# Mutating an antibody Fv against a bacterial corrinoid adenosyltransferase

The surface this Fv covered on the target, a bacterial corrinoid adenosyltransferase, consisted of an exposed strand and its flanking helices and loops, with hydrophobic side chains set among charged ones. All structures and outcomes here were computed, and none was measured in a lab.

Target: MPLKRGFVHVYTGNGKGKTSAALGLCLRALGRGLSCCFIQFLKGKPTGEIEAVKKLPNFHFIQTGRPDYDFCVTEVDKELALRGFQLAEEAIEKFDILVLDEINIVVHLGLIPLSRVIDLIDRKPPRVELILTGRHAKAEIIKRADYVTEFCLVKHPFYRGENAREGIDF

Starting Fv: VH: QVQLVQSGAEVKKPGASVKVSCKASGYTFIDYFIHWVRQAPGQGLEWMGETDPRRGKITYNEKFKGKATMTRDTSTSTAYMELSSLRSEDTAVYYCTISKNYGSPLQYWGQGTLVTVSS VL: DIVMTQTPLSLSVTPGQPASISCRSSQSEPFIIISYDLEWYLQKPGQSPKLLIYKASLRASGVPDRFSGSGSGTGFTLKISRVEAEDVGVYYCFQSDISLSTFGGGTKLEIK

Predicted starting complex, target first:
């Protein structure tokens, strides 16, 4: 049941859907007996999808972020990001699918050196699928990806005054 | 039918070594992680480590590094756990057990192997 | 290093009465939320352990519905709504992480 060959995906851009798309990939893979590890950066509170995946035995989920994250990056956020990346380096040896959710923005903000992510991509086991999500993906990461998907913001209710909605946005 | 059949009880003297086997049948051997669990007399369960037989990767509980050596033979569908430099506190029942993937439950268990270390 | 602390260490229950067993994880790293795959096992006298609950709340095949699990994060509970004589044994929680898996110390259940 293992993959014959794994590829690198980048989901980037300012549009909604990057995390949902990565979860959709995982659901398909779980349906074929593949294992998934999903690591979220800069998030410290569970979202609706996490409650759903609790029941999936082949799905391993990690969050590395403060529950009170307030959009201002601190040294604690850097420590948590580095710790999450260490867990990613271990997980890539143990799962068929590894998702690093928001890793692109983490690199953009300087919390994880770009060279660490490049090294992970270059050393990825051949049969592991690696998915890197988040806004502002570096060109060096994009160059090494096999799939690159840009999520473009075309229209959004926020600009009409709508707030985030439970079950849809979180 | 999934079965894990372990080697028989062993009596050893301090300083010796012992190699416990766990022969698997009824499933594809490389599709399951193999774990070793210790239970000293009157004590609880202790996770010793795991082997990924597909990748050959072994993760040890730090407490047992240097004491335990885990190996597998995919041609015979058999996992091994060797204890070195045996001491009386190594007297325990040793279980093998398997999980489908990393983080999955320990669904099937061997019968256990009693290792007794006495002078 | 993660320590799984179970309470109580033992309990004696009249048949038909409920029982509750708690399992608490010690996390040493503040602000990291790791989704642990938490399980409950029953070891009956003279037997190998047997899976009861996985993913904190899902019953394994063949496990009676009087067993239920709950909890998240660092605190977890196994409940038996009506204890029967066949429930005697030692209950263990088990938590796995990418680099380390740990059993709780065990809770002995006896019939009064």
């Amino acid at each position: 049941m293992p993959l014959k060959r794994g590829f690198v995906h980048v989901y980037t851009g300012n549009g909604k859907g990057k995390t949902s798309a990565a979860l959709g990939l995982c659901l398909r893979a779980l349906g074929r007996g593949l294992s998934c590890c999903f690591i979220q950066f800069l998030k410290g509170k569970p979202t609706g999808e996490i409650e759903a995946v609790k029941k999936l035995p082949n799905f391993h989920f990690i969050q590395t972020g403060r529950p009170d994250y307030d959009f201002c990056v601190t040294e604690v956020d850097k420590e948590l990001a580095l710790r999450g990346f260490q867990l990613a380096e271990e997980a890539i040896e143990k799962f068929d699918i590894l998702v690093l959710d928001e890793i692109n923005i983490v690199v953009h903000l300087g919390l994880i050196p770009l060279s660490r992510v490049i090294d992970l991509i270059d050393r990825k086991p051949p049969r592991v699928e690696l998915i890197l999500t988040g806004r502002h993906a570096k060109a060096e990461i994009i160059k090494r990806a096999d799939y690159v998907t840009e999520f473009c913001l075309v229209k959004h209710p926020f600009y009409r005054g709508e707030n985030a909605r439970e079950g849809i946005d979180f | 039918q999934v079965q894990l059949v372990q080697s028989g009880a062993e009596v050893k003297k301090p300083g010796a070594s012992v190699k416990v086997s766990c022969k698997a049948s009824g499933y594809t051997f490389i599709d399951y992680f193999i774990h070793w669990v210790r239970q000293a007399p009157g004590q609880g369960l202790e996770w010793m480590g795991e082997t990924d037989p597909r990748r050959g990767k072994i993760t040890y509980n730090e407490k047992f590094k240097g004491k335990a050596t885990m190996t597998r033979d995919t041609s015979t569908s058999t996992a091994y756990m060797e204890l070195s430099s045996l001491r009386s506190e190594d007297t325990a029942v040793y279980y093998c057990t398997i999980s489908k993937n990393y983080g999955s439950p320990l669904q099937y268990w061997g019968q256990g192997t009693l290792v007794t270390v006495s002078s | 290093d993660i320590v799984m602390t179970q309470t109580p260490l033992s309990l004696s229950v009249t048949p038909g009465q409920p029982a509750s067993i708690s399992c608490r994880s010690s996390q040493s790293e503040p602000f990291i939320i790791i989704s642990y795959d938490l399980e409950w096992y029953l070891q009956k006298p003279g037997q190998s352990p047997k899976l009861l609950i996985y993913k904190a709340s899902l019953r394994a095949s063949g496990v009676p519905d009087r067993f239920s699990g709950s909890g998240s994060g660092t605190g977890f509970t196994l409940k038996i709504s009506r204890v029967e004589a066949e429930d005697v044994g030692v209950y263990y929680c088990f938590q796995s992480d990418i680099s380390l898996s740990t059993f709780g110390g065990g809770t002995k259940l006896e019939i009064k």

Numbering is sequential along each chain, not by an antibody scheme.

## Round 1: heavy-chain Y102P

Y102P produced tighter predicted binding and became the current lead. In CDR-H3, the tyrosine had rested against target H60, K94 and F95, and proline kept the latter two. Since the residue lost contact, the gain may have come from a stiffer loop or from accompanying shifts in CDR-L1.

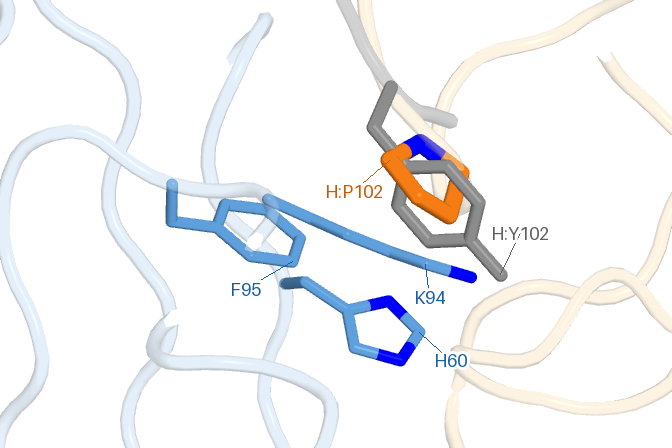
Heavy-chain Y102P, with the old side chain gray, the new one orange, and target H60, K94 and F95 blue. Each close-up shows one of several predicted models, with close polar atoms joined by dashes; the description keeps to bonds found in a majority of the models.

## Round 2: light-chain I32Y + D97E

The short version for I32Y + D97E: likely no change in predicted binding, so neither was kept. Light-chain position 32 went from grazing target L80 to lying against R83 and L87, while position 97 lost its faint touch on target L87. Neighboring CDR-L1 contacts disappeared, perhaps cancelling any gain.

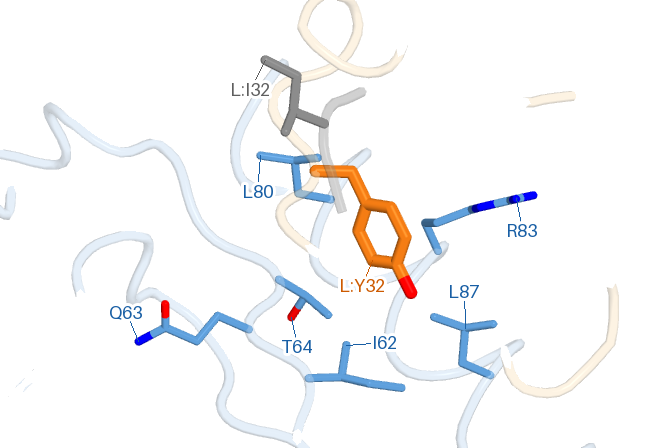
Light-chain I32Y near target L80, R83 and L87.

## Round 3: light-chain P30A

Applied to the current lead, P30A was predicted to be binding-neutral, and proline stayed. It had sat against target V76, whereas alanine only brushed V76 and L80, suggesting that this contact contributed little.

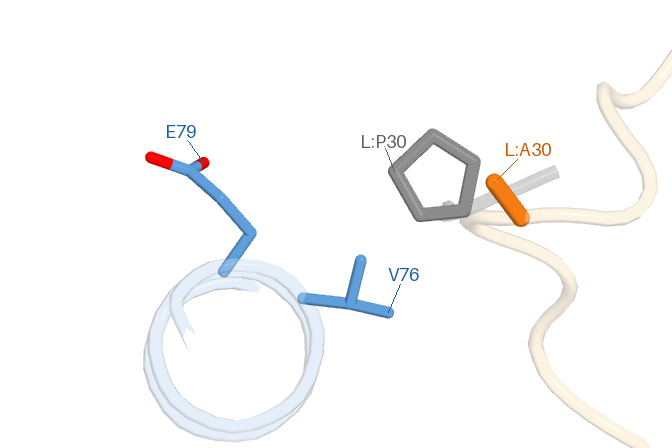
Light-chain P30A beside target V76 and E79.

## Round 4: light-chain I98L + S99W

With I98L + S99W in place, modelled binding fell, and the pair was dropped. In CDR-L3, leucine kept the backbone hydrogen bond to target K94 and reached F95, but lost I62 and E90. Tryptophan added target L87 to serine's E90 contact. The Fv also shifted, possibly to accommodate the bulky ring.

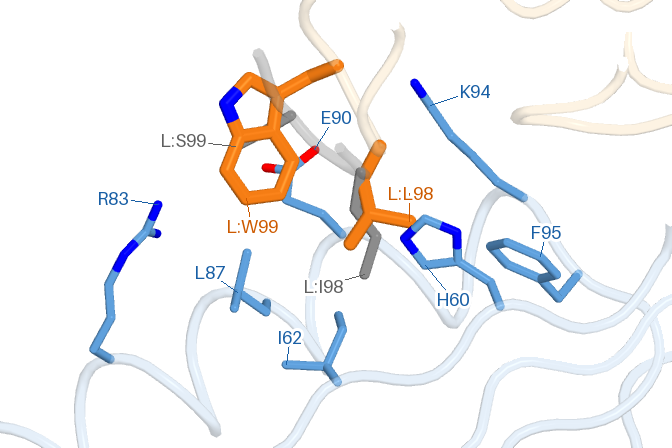
Light-chain I98L + S99W among target I62, L87, E90, K94 and F95.

## Round 5: heavy-chain R54I

The predicted effect of R54I was reduced target engagement, so arginine stayed. Both versions of this CDR-H2 residue lay against target P2, leaving the drop unexplained by contacts.

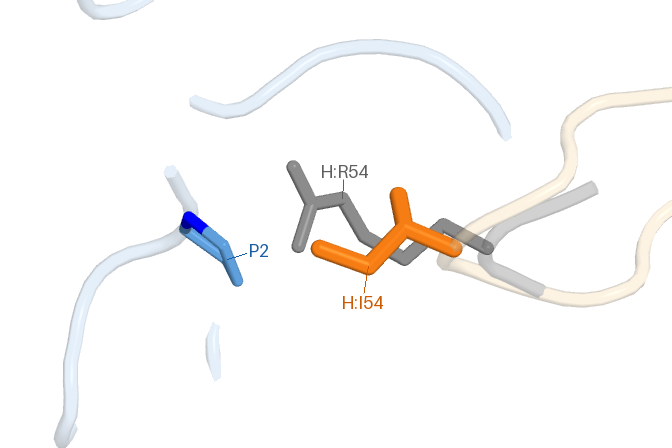
Heavy-chain R54I next to target P2.

## Round 6: light-chain F31Y + Y36D

F31Y + Y36D left computed binding about the same and was not adopted. The ring at light-chain position 31 moved from target E79 to L80. Light-chain Y36 had leaned on target I50 and K54; aspartate lost I50 but formed a salt bridge with K54, which may have compensated.

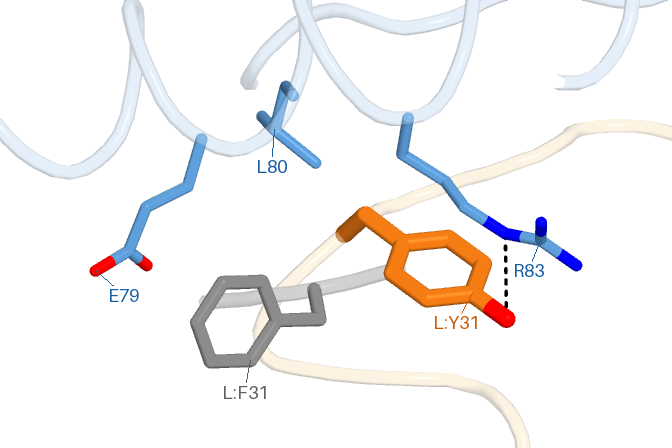
Light-chain F31Y with target E79, L80 and R83.

## Round 7: heavy-chain G103L + light-chain F31Y

For G103L + F31Y, the prediction was better binding, and both joined the current lead. Glycine had hardly reached target H60, while leucine settled against H60 and F95. The light-chain ring gave up target E79 and only skimmed L80. Leucine's hydrophobic packing seemed the likelier cause, though it was never tested alone.

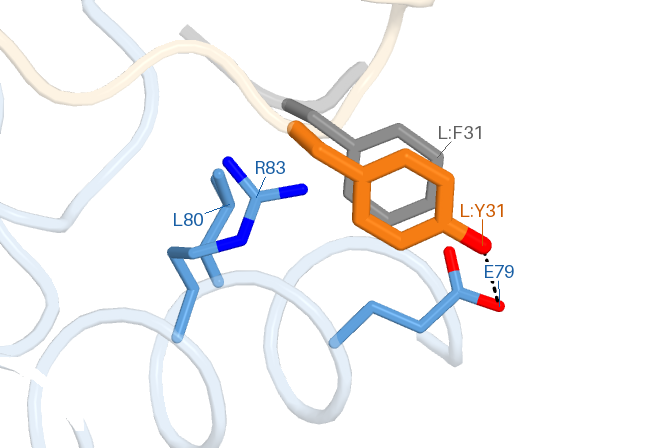
Light-chain F31Y alongside target E79, L80 and R83.

## Round 8: light-chain S57D + D97Y

Added to the current lead, S57D + D97Y favored predicted binding, and both were carried forward. In CDR-L2, serine had made no lasting contact, whereas aspartate formed a salt bridge with target K54. Light-chain position 97 grazed target L87 before and after. The charge pair offered a plausible explanation, but the two mutations were not separated.

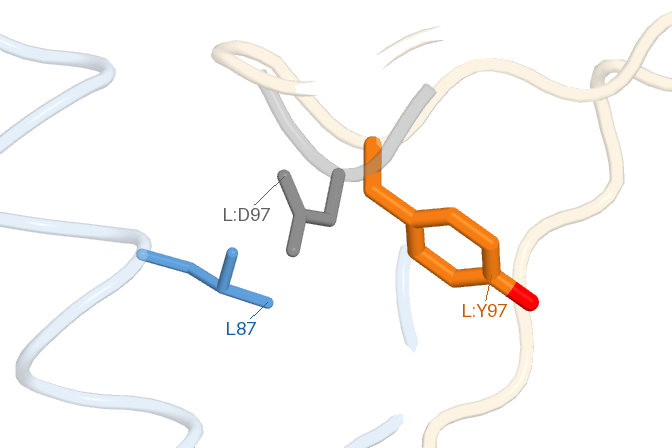
Light-chain D97Y near target L87.

## Round 9: heavy-chain L103P + light-chain Y31F

With L103P + Y31F, expected binding dropped, and the current lead stood. Proline retained target H60 but lost F95. Phenylalanine matched the tyrosine's contacts, by now target V76, E79 and R83. CDR-H2 also lost contacts with target K94, so the heavy-chain mutation looked the more likely cause.

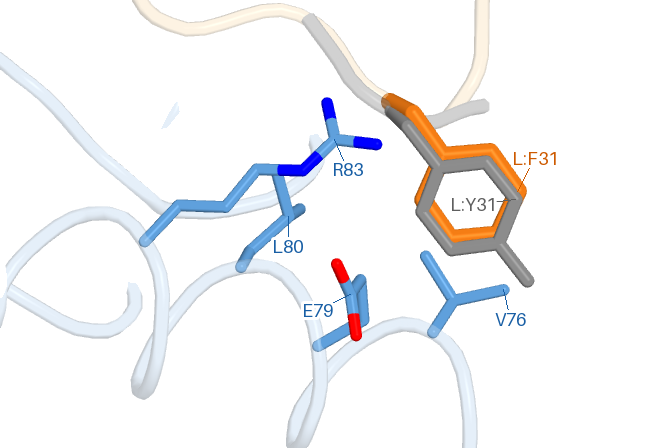
Light-chain Y31F with target V76, E79, L80 and R83.

## Round 10: light-chain Y36D + D37F

Y36D + D37F sharply reduced modelled engagement and was discarded. By this stage, light-chain Y36 lay against target I50, F61 and Q63 and hydrogen-bonded to Q63; aspartate held none of these. Phenylalanine still touched target H60 but lost the hydrogen bond made by light-chain D37.

Y36D had been tolerated in round 6. The difference could reflect its partner mutation, the tyrosine's new seating, or target K54 now being paired with light-chain D57.

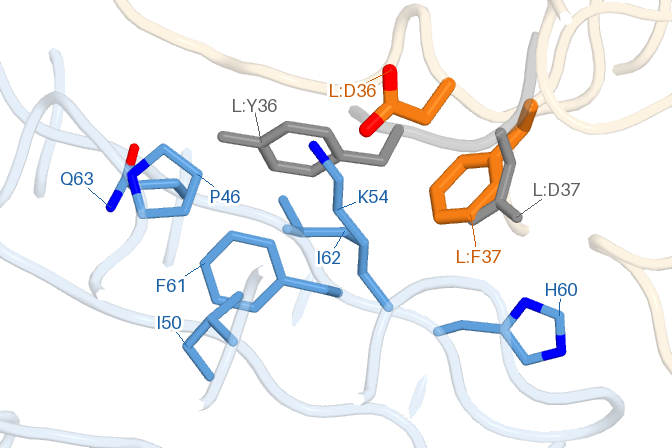
Light-chain Y36D + D37F among target I50, K54, H60, F61 and Q63.

## Round 11: light-chain Y31E + Y36M

What Y31E + Y36M produced was weaker predicted binding, so both tyrosines stayed. Glutamate lost target V76, E79 and R83 and merely brushed L80. Methionine found no stable hold on target I50, F61 or Q63, suggesting that hydrophobicity alone could not replace the ring and its hydroxyl.

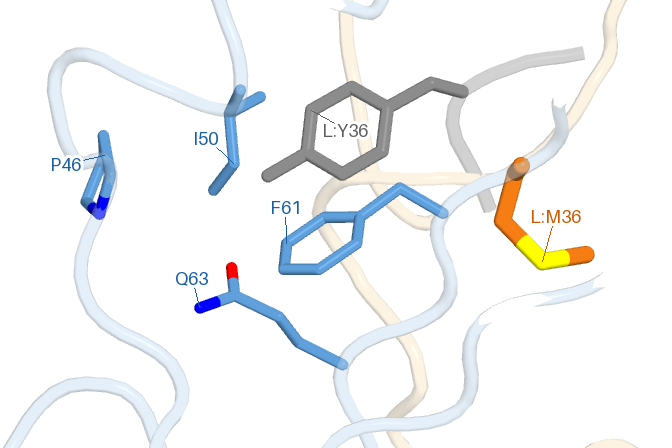
Light-chain Y36M with target P46, I50, F61 and Q63.

## Round 12: heavy-chain S104P + light-chain Y97R

In short, S104P + Y97R gave far worse computed binding and was rejected. Serine had lightly touched target H60, and tyrosine target L87; neither replacement held a contact. Those small losses hardly explained the result, but the Fv moved and CDR-H2 lost contacts with target K94. Proline may have distorted CDR-H3, or arginine may have unsettled CDR-L3.

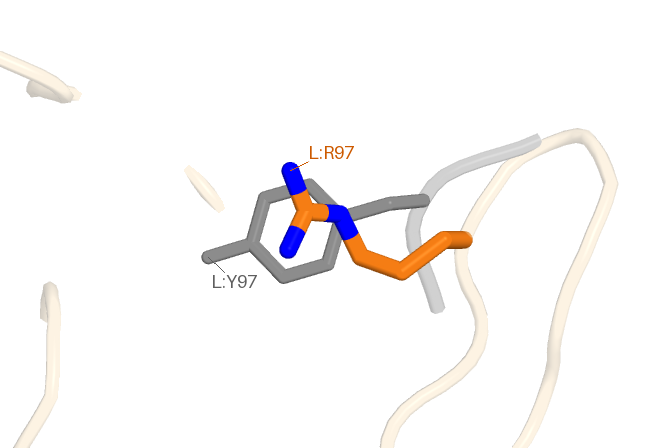
Light-chain Y97R, with no target residue close enough to draw.

## Round 13: heavy-chain N101M + light-chain K55D

On the current lead, N101M + K55D strongly disfavored predicted binding and was not kept. Asparagine had hydrogen-bonded to target N58 and H60, whereas methionine simply rested on target S35 and N58. Light-chain K55D removed a hydrogen bond to the target F59 backbone, and the Fv shifted. Losing hydrogen-bond donors on both chains probably mattered.

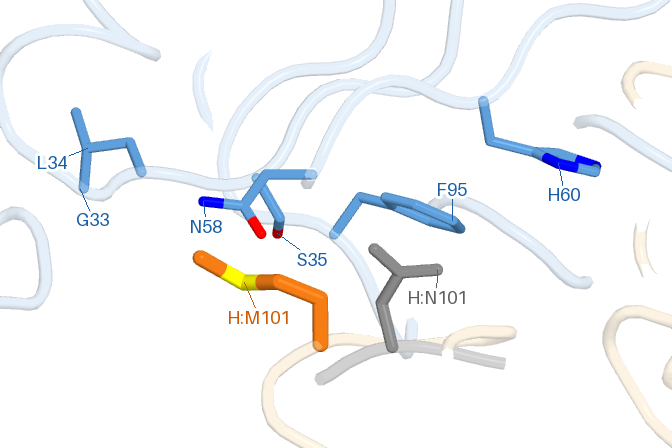
Heavy-chain N101M near target S35, N58, H60 and F95.

## Round 14: light-chain Y36D + I98L

With Y36D + I98L in place, modelled binding fell steeply, and neither was retained. Aspartate again lost the tyrosine's hold on target I50, F61 and Q63, while leucine traded target I62 for F95. The salt bridge from heavy-chain R55 to target D96 also broke, so the damage apparently spread beyond the mutated loops.

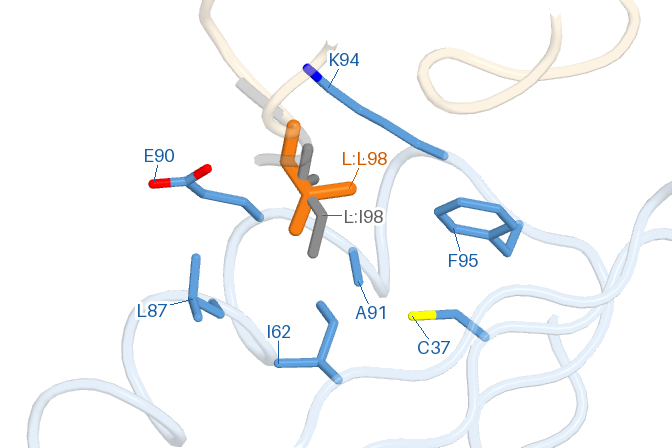
Light-chain I98L among target I62, L87, E90, A91, K94 and F95.

## Round 15: heavy-chain N101S + light-chain Y36N

The effect of N101S + Y36N was greatly reduced predicted engagement, and the pair was set aside. Serine touched target N58 but lost the hydrogen bonds to N58 and H60. Light-chain N36 contacted target K54 instead of I50, F61 and Q63. Smaller polar groups seemed unable to reproduce the original geometry, though either mutation could have dominated.

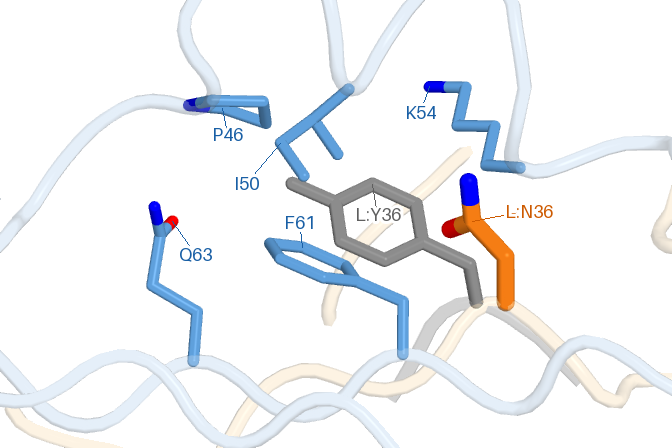
Light-chain Y36N with target I50, K54, F61 and Q63.

## The resulting design

The best design came from round 8, combining heavy-chain Y102P + G103L with light-chain F31Y + S57D + D97Y. It was predicted to bind far better than the starting Fv, with a confidently modelled interface.

Final Fv: VH: QVQLVQSGAEVKKPGASVKVSCKASGYTFIDYFIHWVRQAPGQGLEWMGETDPRRGKITYNEKFKGKATMTRDTSTSTAYMELSSLRSEDTAVYYCTISKNPLSPLQYWGQGTLVTVSS VL: DIVMTQTPLSLSVTPGQPASISCRSSQSEPYIIISYDLEWYLQKPGQSPKLLIYKADLRASGVPDRFSGSGSGTGFTLKISRVEAEDVGVYYCFQSYISLSTFGGGTKLEIK

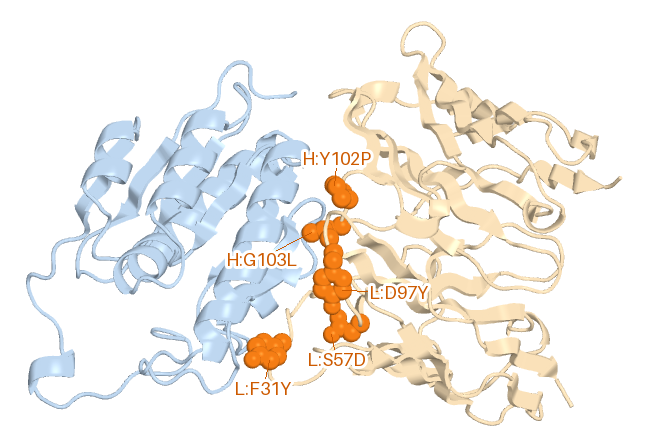
The whole complex, with the target pale blue, the Fv pale orange and the mutated side chains as orange spheres.

## What this target wants

The predictions favored nonpolar CDR-H3 side chains over target H60, K94 and F95: proline at heavy-chain 102, the only gain isolated to one mutation, and leucine at 103. Beside them, heavy-chain N101 and light-chain D37 supplied hydrogen bonds to target H60. On the light chain, the favored design had tyrosine at 36 against target I50, F61 and Q63, isoleucine at 98 against target I62 and L87, and an aromatic ring at 31 along the helix bearing target R83.

Complementary charges completed the modelled site, pairing heavy-chain E50 with target K94, heavy-chain R55 with target D96, and light-chain D57 with target K54.

The predictions argued against heavy-chain R54I. On the weaker evidence of paired mutations, they also discouraged replacing heavy-chain N101 or a well-seated light-chain Y36, removing the hydrogen bonds of light-chain D37 or K55, using leucine at light-chain 98, and adding proline at heavy-chain 103 or 104. Several weaker designs lost CDR-H2 contacts with target K94, making those worth checking even after a distant mutation.